# Fitting a nanobody to a RidA family protein

A surface that mixes charges, exposed backbone and small hydrophobic patches poses a chemical problem: a binder must cover the greasy spots while replacing the water it strips from polar groups. Here that surface belonged to a RidA family protein from Enterococcaceae, and the binder was a 119-residue nanobody. All structures and binding effects below were computed, not measured.

Target: MGVNNLPYERYRAAGNLIFVSGQLPIDPETGEICSENISEQTNQIMHNISEVLDELNLTMDDVVKTTCFLTDIKDFELFNQAYSKHFGKRFPARSAYQVAALLKGALVEIEWVLSTK

Starting nanobody: QVKLEESGGGLVQAGRSLRLSCAASEHDPRIEVLGWFRQAPGKERESVAVIFYDSGSTSYADSVKGRFTISRDNAKKTLYLQMNSLKPEDTAVYYCAAIYSTPNRKKSWGQGTQVTVSS

Co-folded model of the target and the binder:
């Protein structure tokens, strides 16, 4: 994995809200997109955000907003099935829509807002 | 690179208290979070308590909520962990950490201080 001076932060806190950079379905061991399967990519993103949550002593119940970028809206049903099983009692507020492309050829990317309250 | 040095560990009887300190060598504006982590023998290092640099918001592992308090003194560049009502399960090496907002930048760690809680 090349270390770069990238023009973004992993996350930034503003009061009790934490804005996390969009998460790609990158396998942390390879540095590459984990598969070509939308459900597997969604699950990988959920694993990746869980690492951030664990570091901060937060859980999925502390997620207050997600923004879900799909390259093909026809994937929404399969995406939604994989996405939904990772949340407990509450779902965050959500936006989901199609974009022209995502980095590294990803099928899905998710942007996260967390709350410490 | 910030240098971190922990102190205040030791042997303590269950139910008693300890206060850990972590001195930082300098400011680094890319630090987003300061925290305490611990590693018990044969276990993975885990987050115990964190404090967000700008907001002062805190977050605690469930196992220590209500017993441990993280705080800092900016003038002294020192992070604290007040550990009350200690249990044998709290026995571990405790590490102070600086967590950077910069992507792919590894945490900065102190050398660790041993806390041993006896019955």
């Amino acid at each position: 994995m090349g270390v770069n001076n990238l023009p973004y932060e992993r996350y930034r806190a503003a009061g009790n809200l934490i804005f996390v950079s969009g998460q790609l379905p990158i396998d942390p061991e390879t540095g590459e997109i984990c598969s070509e399967n939308i459900s597997e990519q969604t699950n990988q993103i959920m694993h990746n955000i869980s690492e951030v949550l664990d570091e901060l002593n937060l859980t999925m119940d502390d997620v207050v907003k997600t923004t879900c970028f799909l390259t093909d809206i026809k994937d929404f049903e399969l995406f939604n099935q994989a996405y939904s099983k990772h949340f407990g009692k509450r779902f965050p507020a959500r936006s989901a829509y199609q974009v022209a492309a995502l980095l590294k050829g990803a099928l899905v990317e998710i942007e996260w807002v967390l709350s410490t309250k | 690179q910030v240098k971190l040095e922990e102190s205040g560990g030791g042997l303590v009887q269950a139910g008693r208290s300890l206060r850990l300190s972590c001195a930082a060598s300098e400011h680094d504006p890319r630090i987003e979070v300061l925290g305490w982590f611990r590693q018990a023998p044969g276990k993975e290092r885990e987050s115990v308590a964190v404090i967000f640099y700008d907001s002062g918001s805190t977050s605690y592992a469930d196992s220590v909520k209500g017993r441990f308090t993280i705080s800092r003194d900016n003038a002294k560049k020192t992070l604290y962990l007040q550990m009350n009502s200690l249990k044998p399960e709290d026995t571990a090496v405790y590490y102070c950490a600086a967590i950077y907002s910069t992507p792919n930048r590894k945490k900065s760690w102190g050398q660790g201080t041993q806390v041993t809680v006896s019955s």

Numbering runs sequentially along each chain, without an antibody scheme. Every swap was made in the nanobody, and each trial was compared with the baseline, the best design up to that point.

## The CDR2 edge and the CDR3 loop

The first trial, S55L, replaced a CDR2 serine that lay against the target's Gly15 and hydrogen-bonded to its backbone. Once it was made, the predicted interaction was undermined. Leucine only grazed Gly15, apparently giving up the bond without useful packing in return.

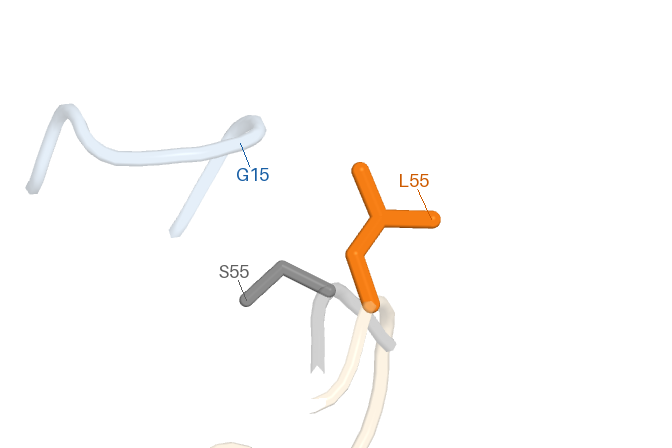
S55L beside the target's Gly15, with the old side chain gray, the new one orange and target residues blue. These views use one predicted model apiece and draw its polar contacts as dashes; only those that persist from model to model count as bonds in the text.

N104W changed a CDR3 asparagine that brushed the target's Gly2, Val3 and Leu6. Swapped into the baseline, it severely impaired predicted binding. No reliable pose emerged, perhaps because the large indole was hard to accommodate.

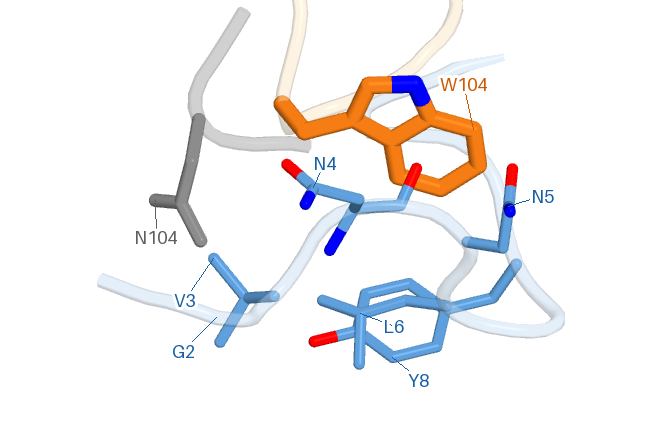
N104W with the target's Gly2 to Leu6 and Tyr8.

V50I/S101L/P103I altered three contacts. Val50 touched the target's Leu56, Ser101 bonded to its Glu9 and Arg10 backbone, and Pro103 rested on its Leu6, Tyr8 and Glu9. Adding these swaps was expected to make binding much weaker. The complex could not be modelled confidently, and no single swap could be blamed.

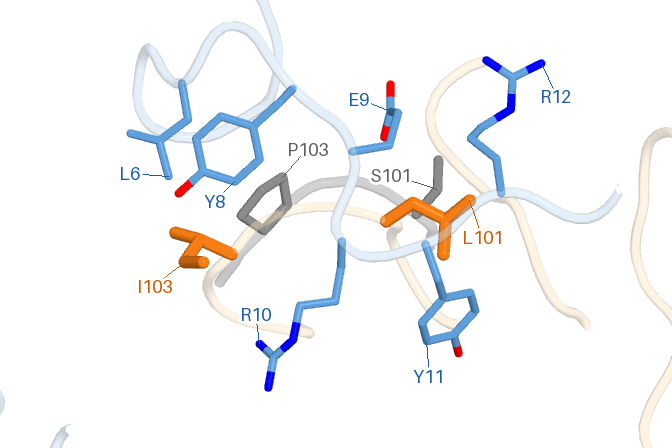
S101L and P103I with the target's Leu6 and Tyr8 to Arg12.

## CDR1 and the target's N-terminal stretch

R30G removed a CDR1 arginine that only skimmed the target's Glu9. Against the target, this variant was predicted to perform better, and it became the baseline. Gly30 made no lasting contact, but the nanobody's Tyr100 gained a backbone hydrogen bond to the target's Arg10. Less bulk or more flexibility may have let the neighboring loop settle.

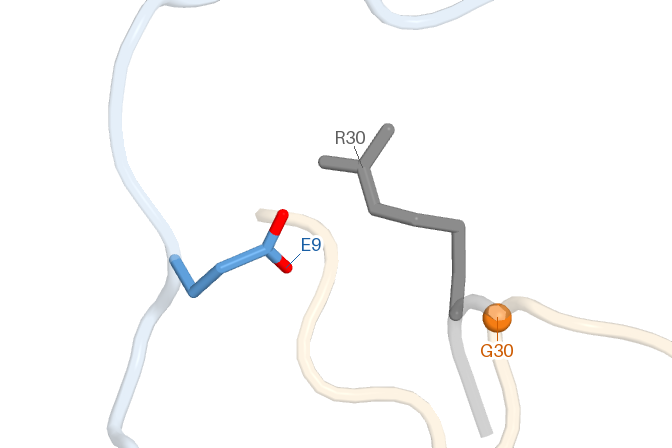
R30G near the target's Glu9.

N104W/K106Y replaced two CDR3 residues that had no steady target contact in this baseline. Predicted binding trailed that of the baseline. Trp104 reached the target's Val3 and Tyr106 found no partner, while the nanobody's Thr102 lost its backbone bond to the target's Glu9, probably a poor exchange.

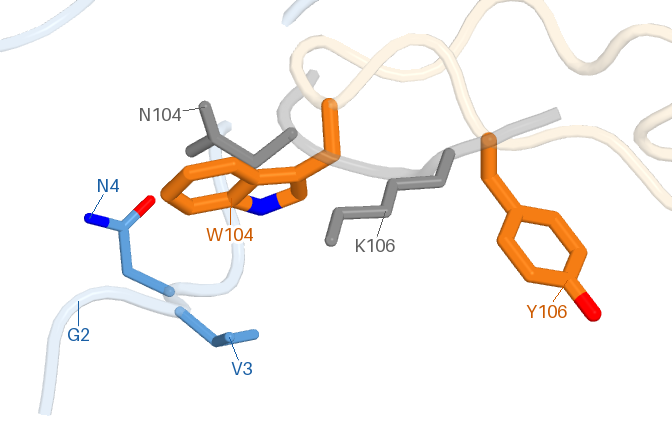
N104W and K106Y with the target's Gly2, Val3 and Asn4.

In P29S/T102N/K106Y, only Thr102 had consistently touched the target, packing on Asn4 and bonding through its backbone to Glu9. Once these swaps were made, the modelled interaction was strengthened, and all three were carried forward. Asn102 kept the Glu9 bond, packed on the target's Asn5 and bonded to its Leu6 and Tyr8 backbone. The nanobody's Asn104 also engaged the target's Asn4 and Leu6. An amide can both donate and accept hydrogen bonds, which suits exposed backbone. Ser29 and Tyr106 made no steady contact, though the trial could not apportion credit.

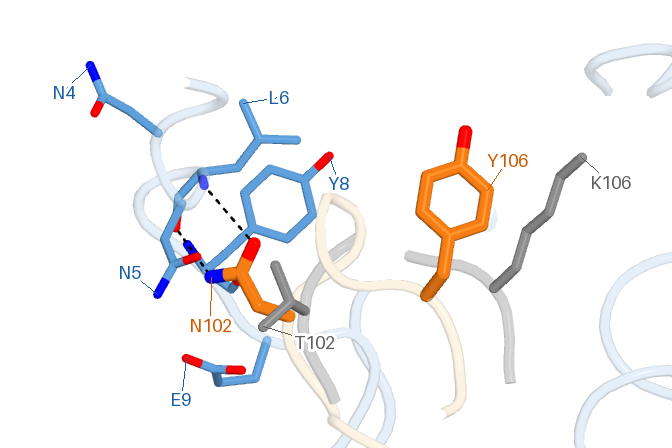
T102N and K106Y with the target's Asn4, Asn5, Leu6, Tyr8 and Glu9.

## The hydrophobic patch and the CDR3 contacts

F52L/S55D/N104R changed Phe52, which covered the target's Ala13, Ile18, Leu56 and Thr116; Ser55, which touched its Gly15; and Asn104, which packed on its Val3 and Leu6 and bonded to its Asn4 backbone. In the baseline, these swaps sharply impaired predicted binding. No dependable pose remained. Losing the aromatic ring or introducing two charges could each have contributed.

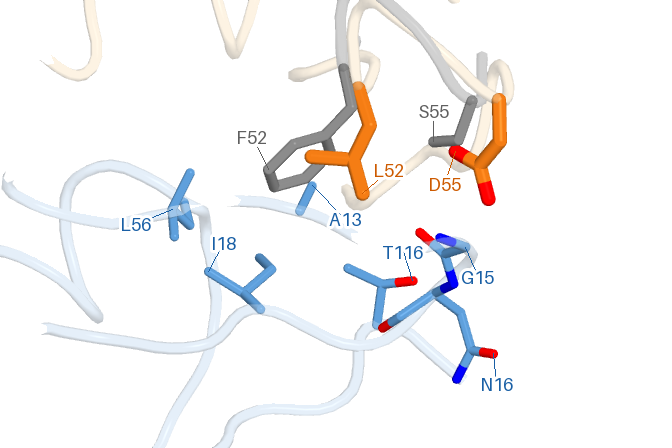
F52L and S55D with the target's Ala13, Gly15, Asn16, Ile18, Leu56 and Thr116.

N104W was then tried alone on this baseline, replacing the asparagine that held the target's Val3, Asn4 and Leu6. Adding it was expected to make binding far weaker. Tryptophan found no stable contact, and the nanobody's Asn102 and Pro103 lost packing too, suggesting that its bulk displaced the loop.

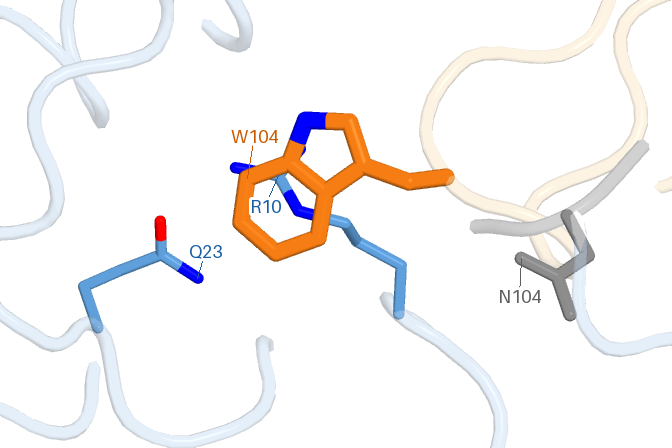
N104W, with the old binder laid onto the new pose and the target's Arg10 and Gln23 drawn.

E32I/S101N replaced Glu32, which lay on the target's Tyr11 and Arg12 and bonded to its Ala13 backbone, and Ser101, partner to its Glu9 and Arg10. This variant performed far worse than the baseline in the predictions. The pose shifted: Ile32 lay along the target's Glu9 to Tyr11, and Asn101 bonded to its Tyr8 and Arg10 backbone. The nanobody's Asp54 also approached the target's Glu9, bringing like charges together. The original polar pair probably helped fix the alignment.

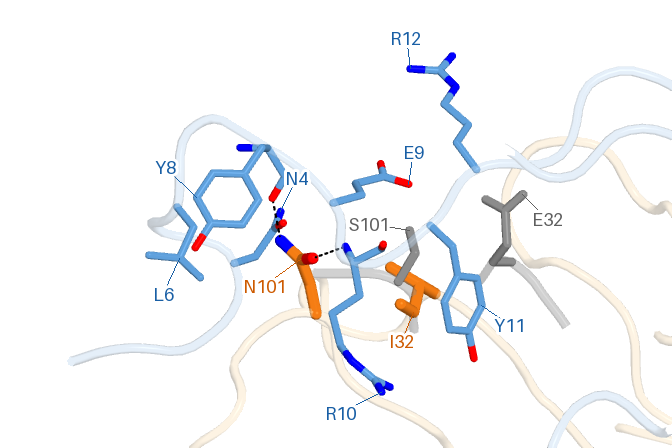
E32I and S101N with the target's Asn4, Leu6 and Tyr8 to Arg12.

S101H changed only the serine bonded to the target's Glu9 and Arg10. Predicted binding fell far behind the baseline. Histidine still bonded to Glu9, but the backbone pairing with Arg10 vanished, and the nanobody's Glu32 and Asn102 lost contacts. This position seemed to need smallness as well as polarity.

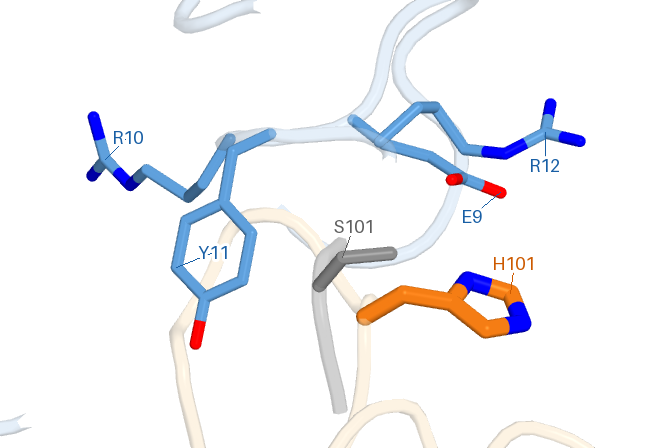
S101H with the target's Glu9 to Arg12.

## CDR2 and the target's Gly15 turn

S55D/S57I replaced serines that touched the target's Gly15 and bonded to its Asn16, respectively. Once both were changed, the computed interaction was undermined. Asp55 only skimmed the target's Ala13 to Gly15, which offered no countercharge. Ile57 packed on its Gly15 and Thr116, but that apparently did not repay the losses, including the Asn16 bond.

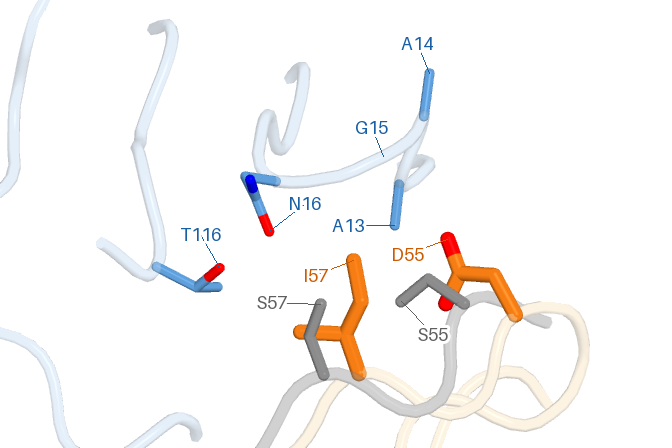
S55D and S57I with the target's Ala13 to Asn16 and Thr116.

S57V/N104P/R105K removed Ser57's bond to the target's Asn16, Asn104's hold on its Val3, Asn4 and Leu6, and Arg105's faint touch on its Asn5. Swapped into the baseline, the trio impaired predicted binding. Val57 packed on the target's Thr116 and Pro104 on its Asn4, which Lys105 grazed. Neither valine nor proline has a hydrogen-bonding side chain, a plausible part of the cost.

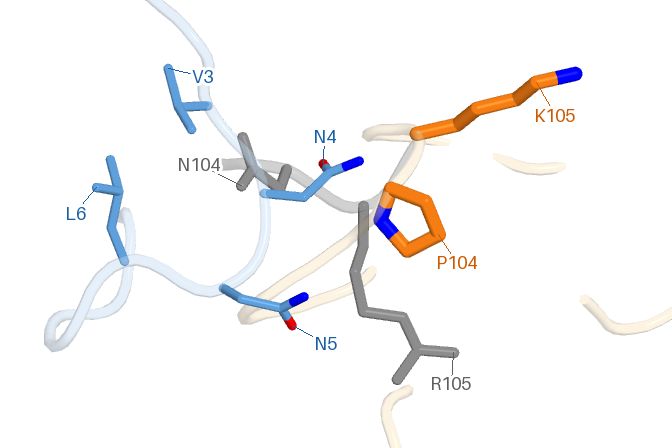
N104P and R105K with the target's Val3 to Leu6.

## Around the end of the target's helix

S55N/S59W/K107H changed Ser55 on the target's Gly15, Ser59 bonded to its Leu56 and Asn57 backbone, and Lys107, salt-bridged to its Glu55. Adding these was expected to make binding much weaker. The pose became uncertain, possibly from crowding at position 59 or because mostly neutral histidine is a poor substitute in a salt bridge.

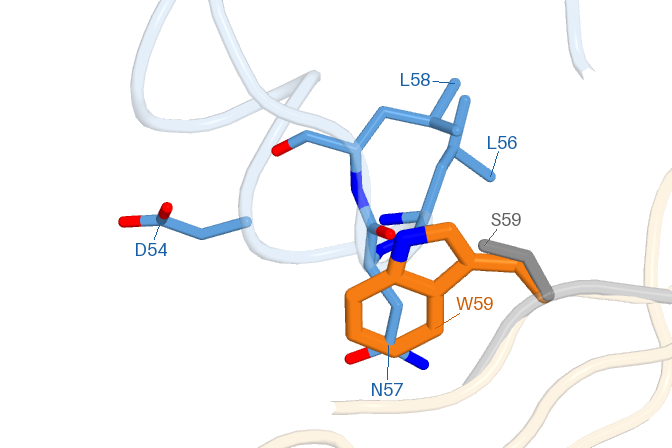
S59W, with the variant laid onto the earlier design's pose beside the target's Asp54 and Leu56 to Leu58.

V33M/V50L/Y100E replaced two valines on the target's Leu56, with Val33 also touching its Tyr11, and the tyrosine whose backbone bonded to its Arg10. Against the target, this variant was predicted to perform far worse. With no trustworthy pose, the cause stayed open, though longer side chains may have crowded Leu56.

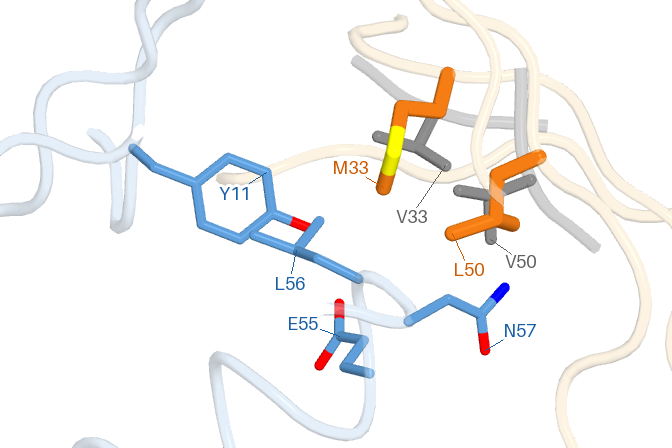
V33M and V50L with the target's Tyr11 and Glu55 to Asn57.

S59H/P103V altered the serine bonded to the target's Leu56 and Asn57 and the proline resting on its Leu6 and Tyr8 to Arg10. Modelled binding trailed the baseline badly. His59 touched the target's Thr116 instead, Val103 kept only its Tyr8 and Arg10, and the nanobody's Asn102 lost two backbone partners. Proline's rigidity may have held CDR3 in shape.

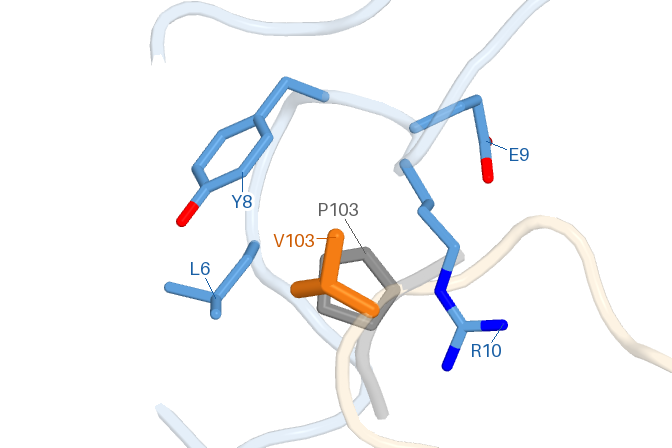
P103V with the target's Leu6 and Tyr8 to Arg10.

S59R/N102I/P103K changed that same serine and proline, plus the asparagine bonded to the target's Leu6 and Tyr8 backbone. Once these swaps were made, the predicted interaction was undermined. Arg59 formed a salt bridge with the target's Asp62 and bonded to its Thr116 backbone. However, Ile102 kept only the backbone bond to the target's Glu9, and Lys103 hardly made contact. The CDR3 losses likely outweighed any gain.

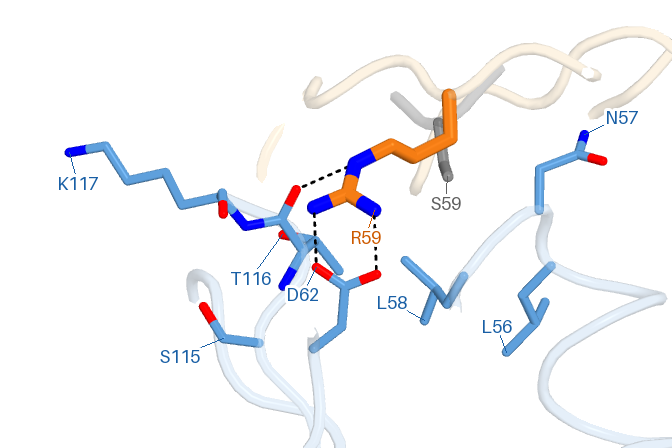
S59R with the target's Leu56 to Leu58, Asp62 and Ser115 to Lys117.

S55V/S59A replaced the serine on the target's Gly15 and the one bonded to its Leu56 and Asn57. Swapped into the baseline, the pair boosted predicted binding and was kept. Val55 packed across the target's Ala13, Ala14 and Gly15, while Ala59 bonded through its own backbone to the target's Asn57. Compact valine may have suited this turn better than the longer leucine, although neither swap was tested alone.

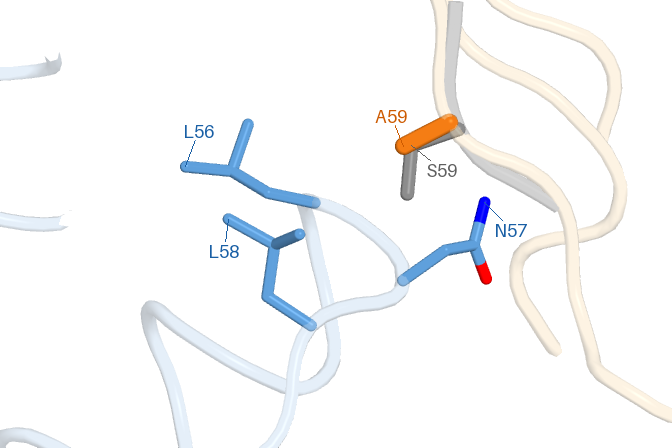
S59A with the target's Leu56, Asn57 and Leu58.

A59H/K107N replaced the alanine bonded to the target's Asn57 and the lysine paired with its Glu55. Adding them was expected to make binding weaker, so the baseline stood. His59 moved onto the target's Thr116, and Asn107 merely brushed its Arg10 and Glu55. Losing the backbone bond, the salt bridge or both could explain the decline.

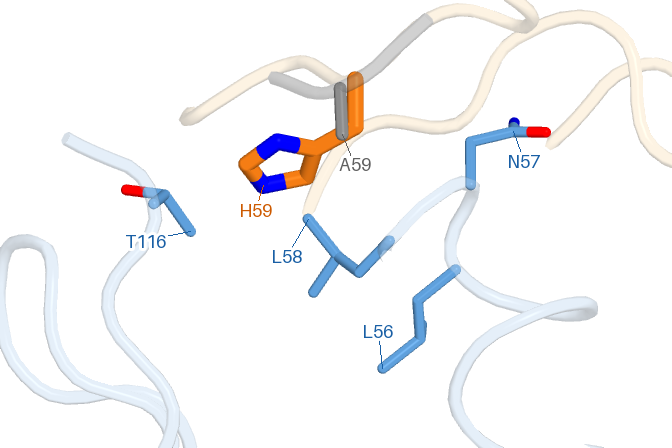
A59H with the target's Leu56 to Leu58 and Thr116.

## What this target wants

The best design overall carried P29S/R30G/S55V/S59A/T102N/K106Y. Its interface was modelled with confidence, and its predicted binding was far better than that of the starting nanobody.

Final nanobody: QVKLEESGGGLVQAGRSLRLSCAASEHDSGIEVLGWFRQAPGKERESVAVIFYDVGSTAYADSVKGRFTISRDNAKKTLYLQMNSLKPEDTAVYYCAAIYSNPNRYKSWGQGTQVTVSS

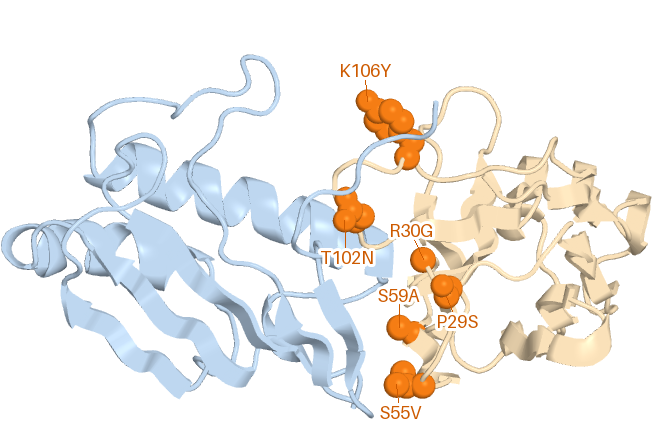
The final complex, with the target pale blue, the nanobody pale orange and side chains that differ from the start as orange spheres.

Along the target's Asn4 to Arg10, the predictions favored a closely fitted CDR3: small, polar Ser101, amides at 102 and 104, and rigid Pro103. Around the target's Leu56, they favored keeping compact Val33 and Val50 and aromatic Phe52. Two salt bridges completed the arrangement, from the nanobody's Glu32 to the target's Arg12 and from its Lys107 to the target's Glu55. In CDR2, the favored combination was valine at 55, serine at 57 and alanine at 59, with glycine at 30 in CDR1. Many of these preferences rested on combined swaps and so remained tentative.

The predictions disfavored tryptophan at 104, larger side chains at 101, bulky residues at 59, and leucine or aspartate at 55. Above all, they favored modest side chains that left the hydrogen bonds along the target's N-terminal stretch intact.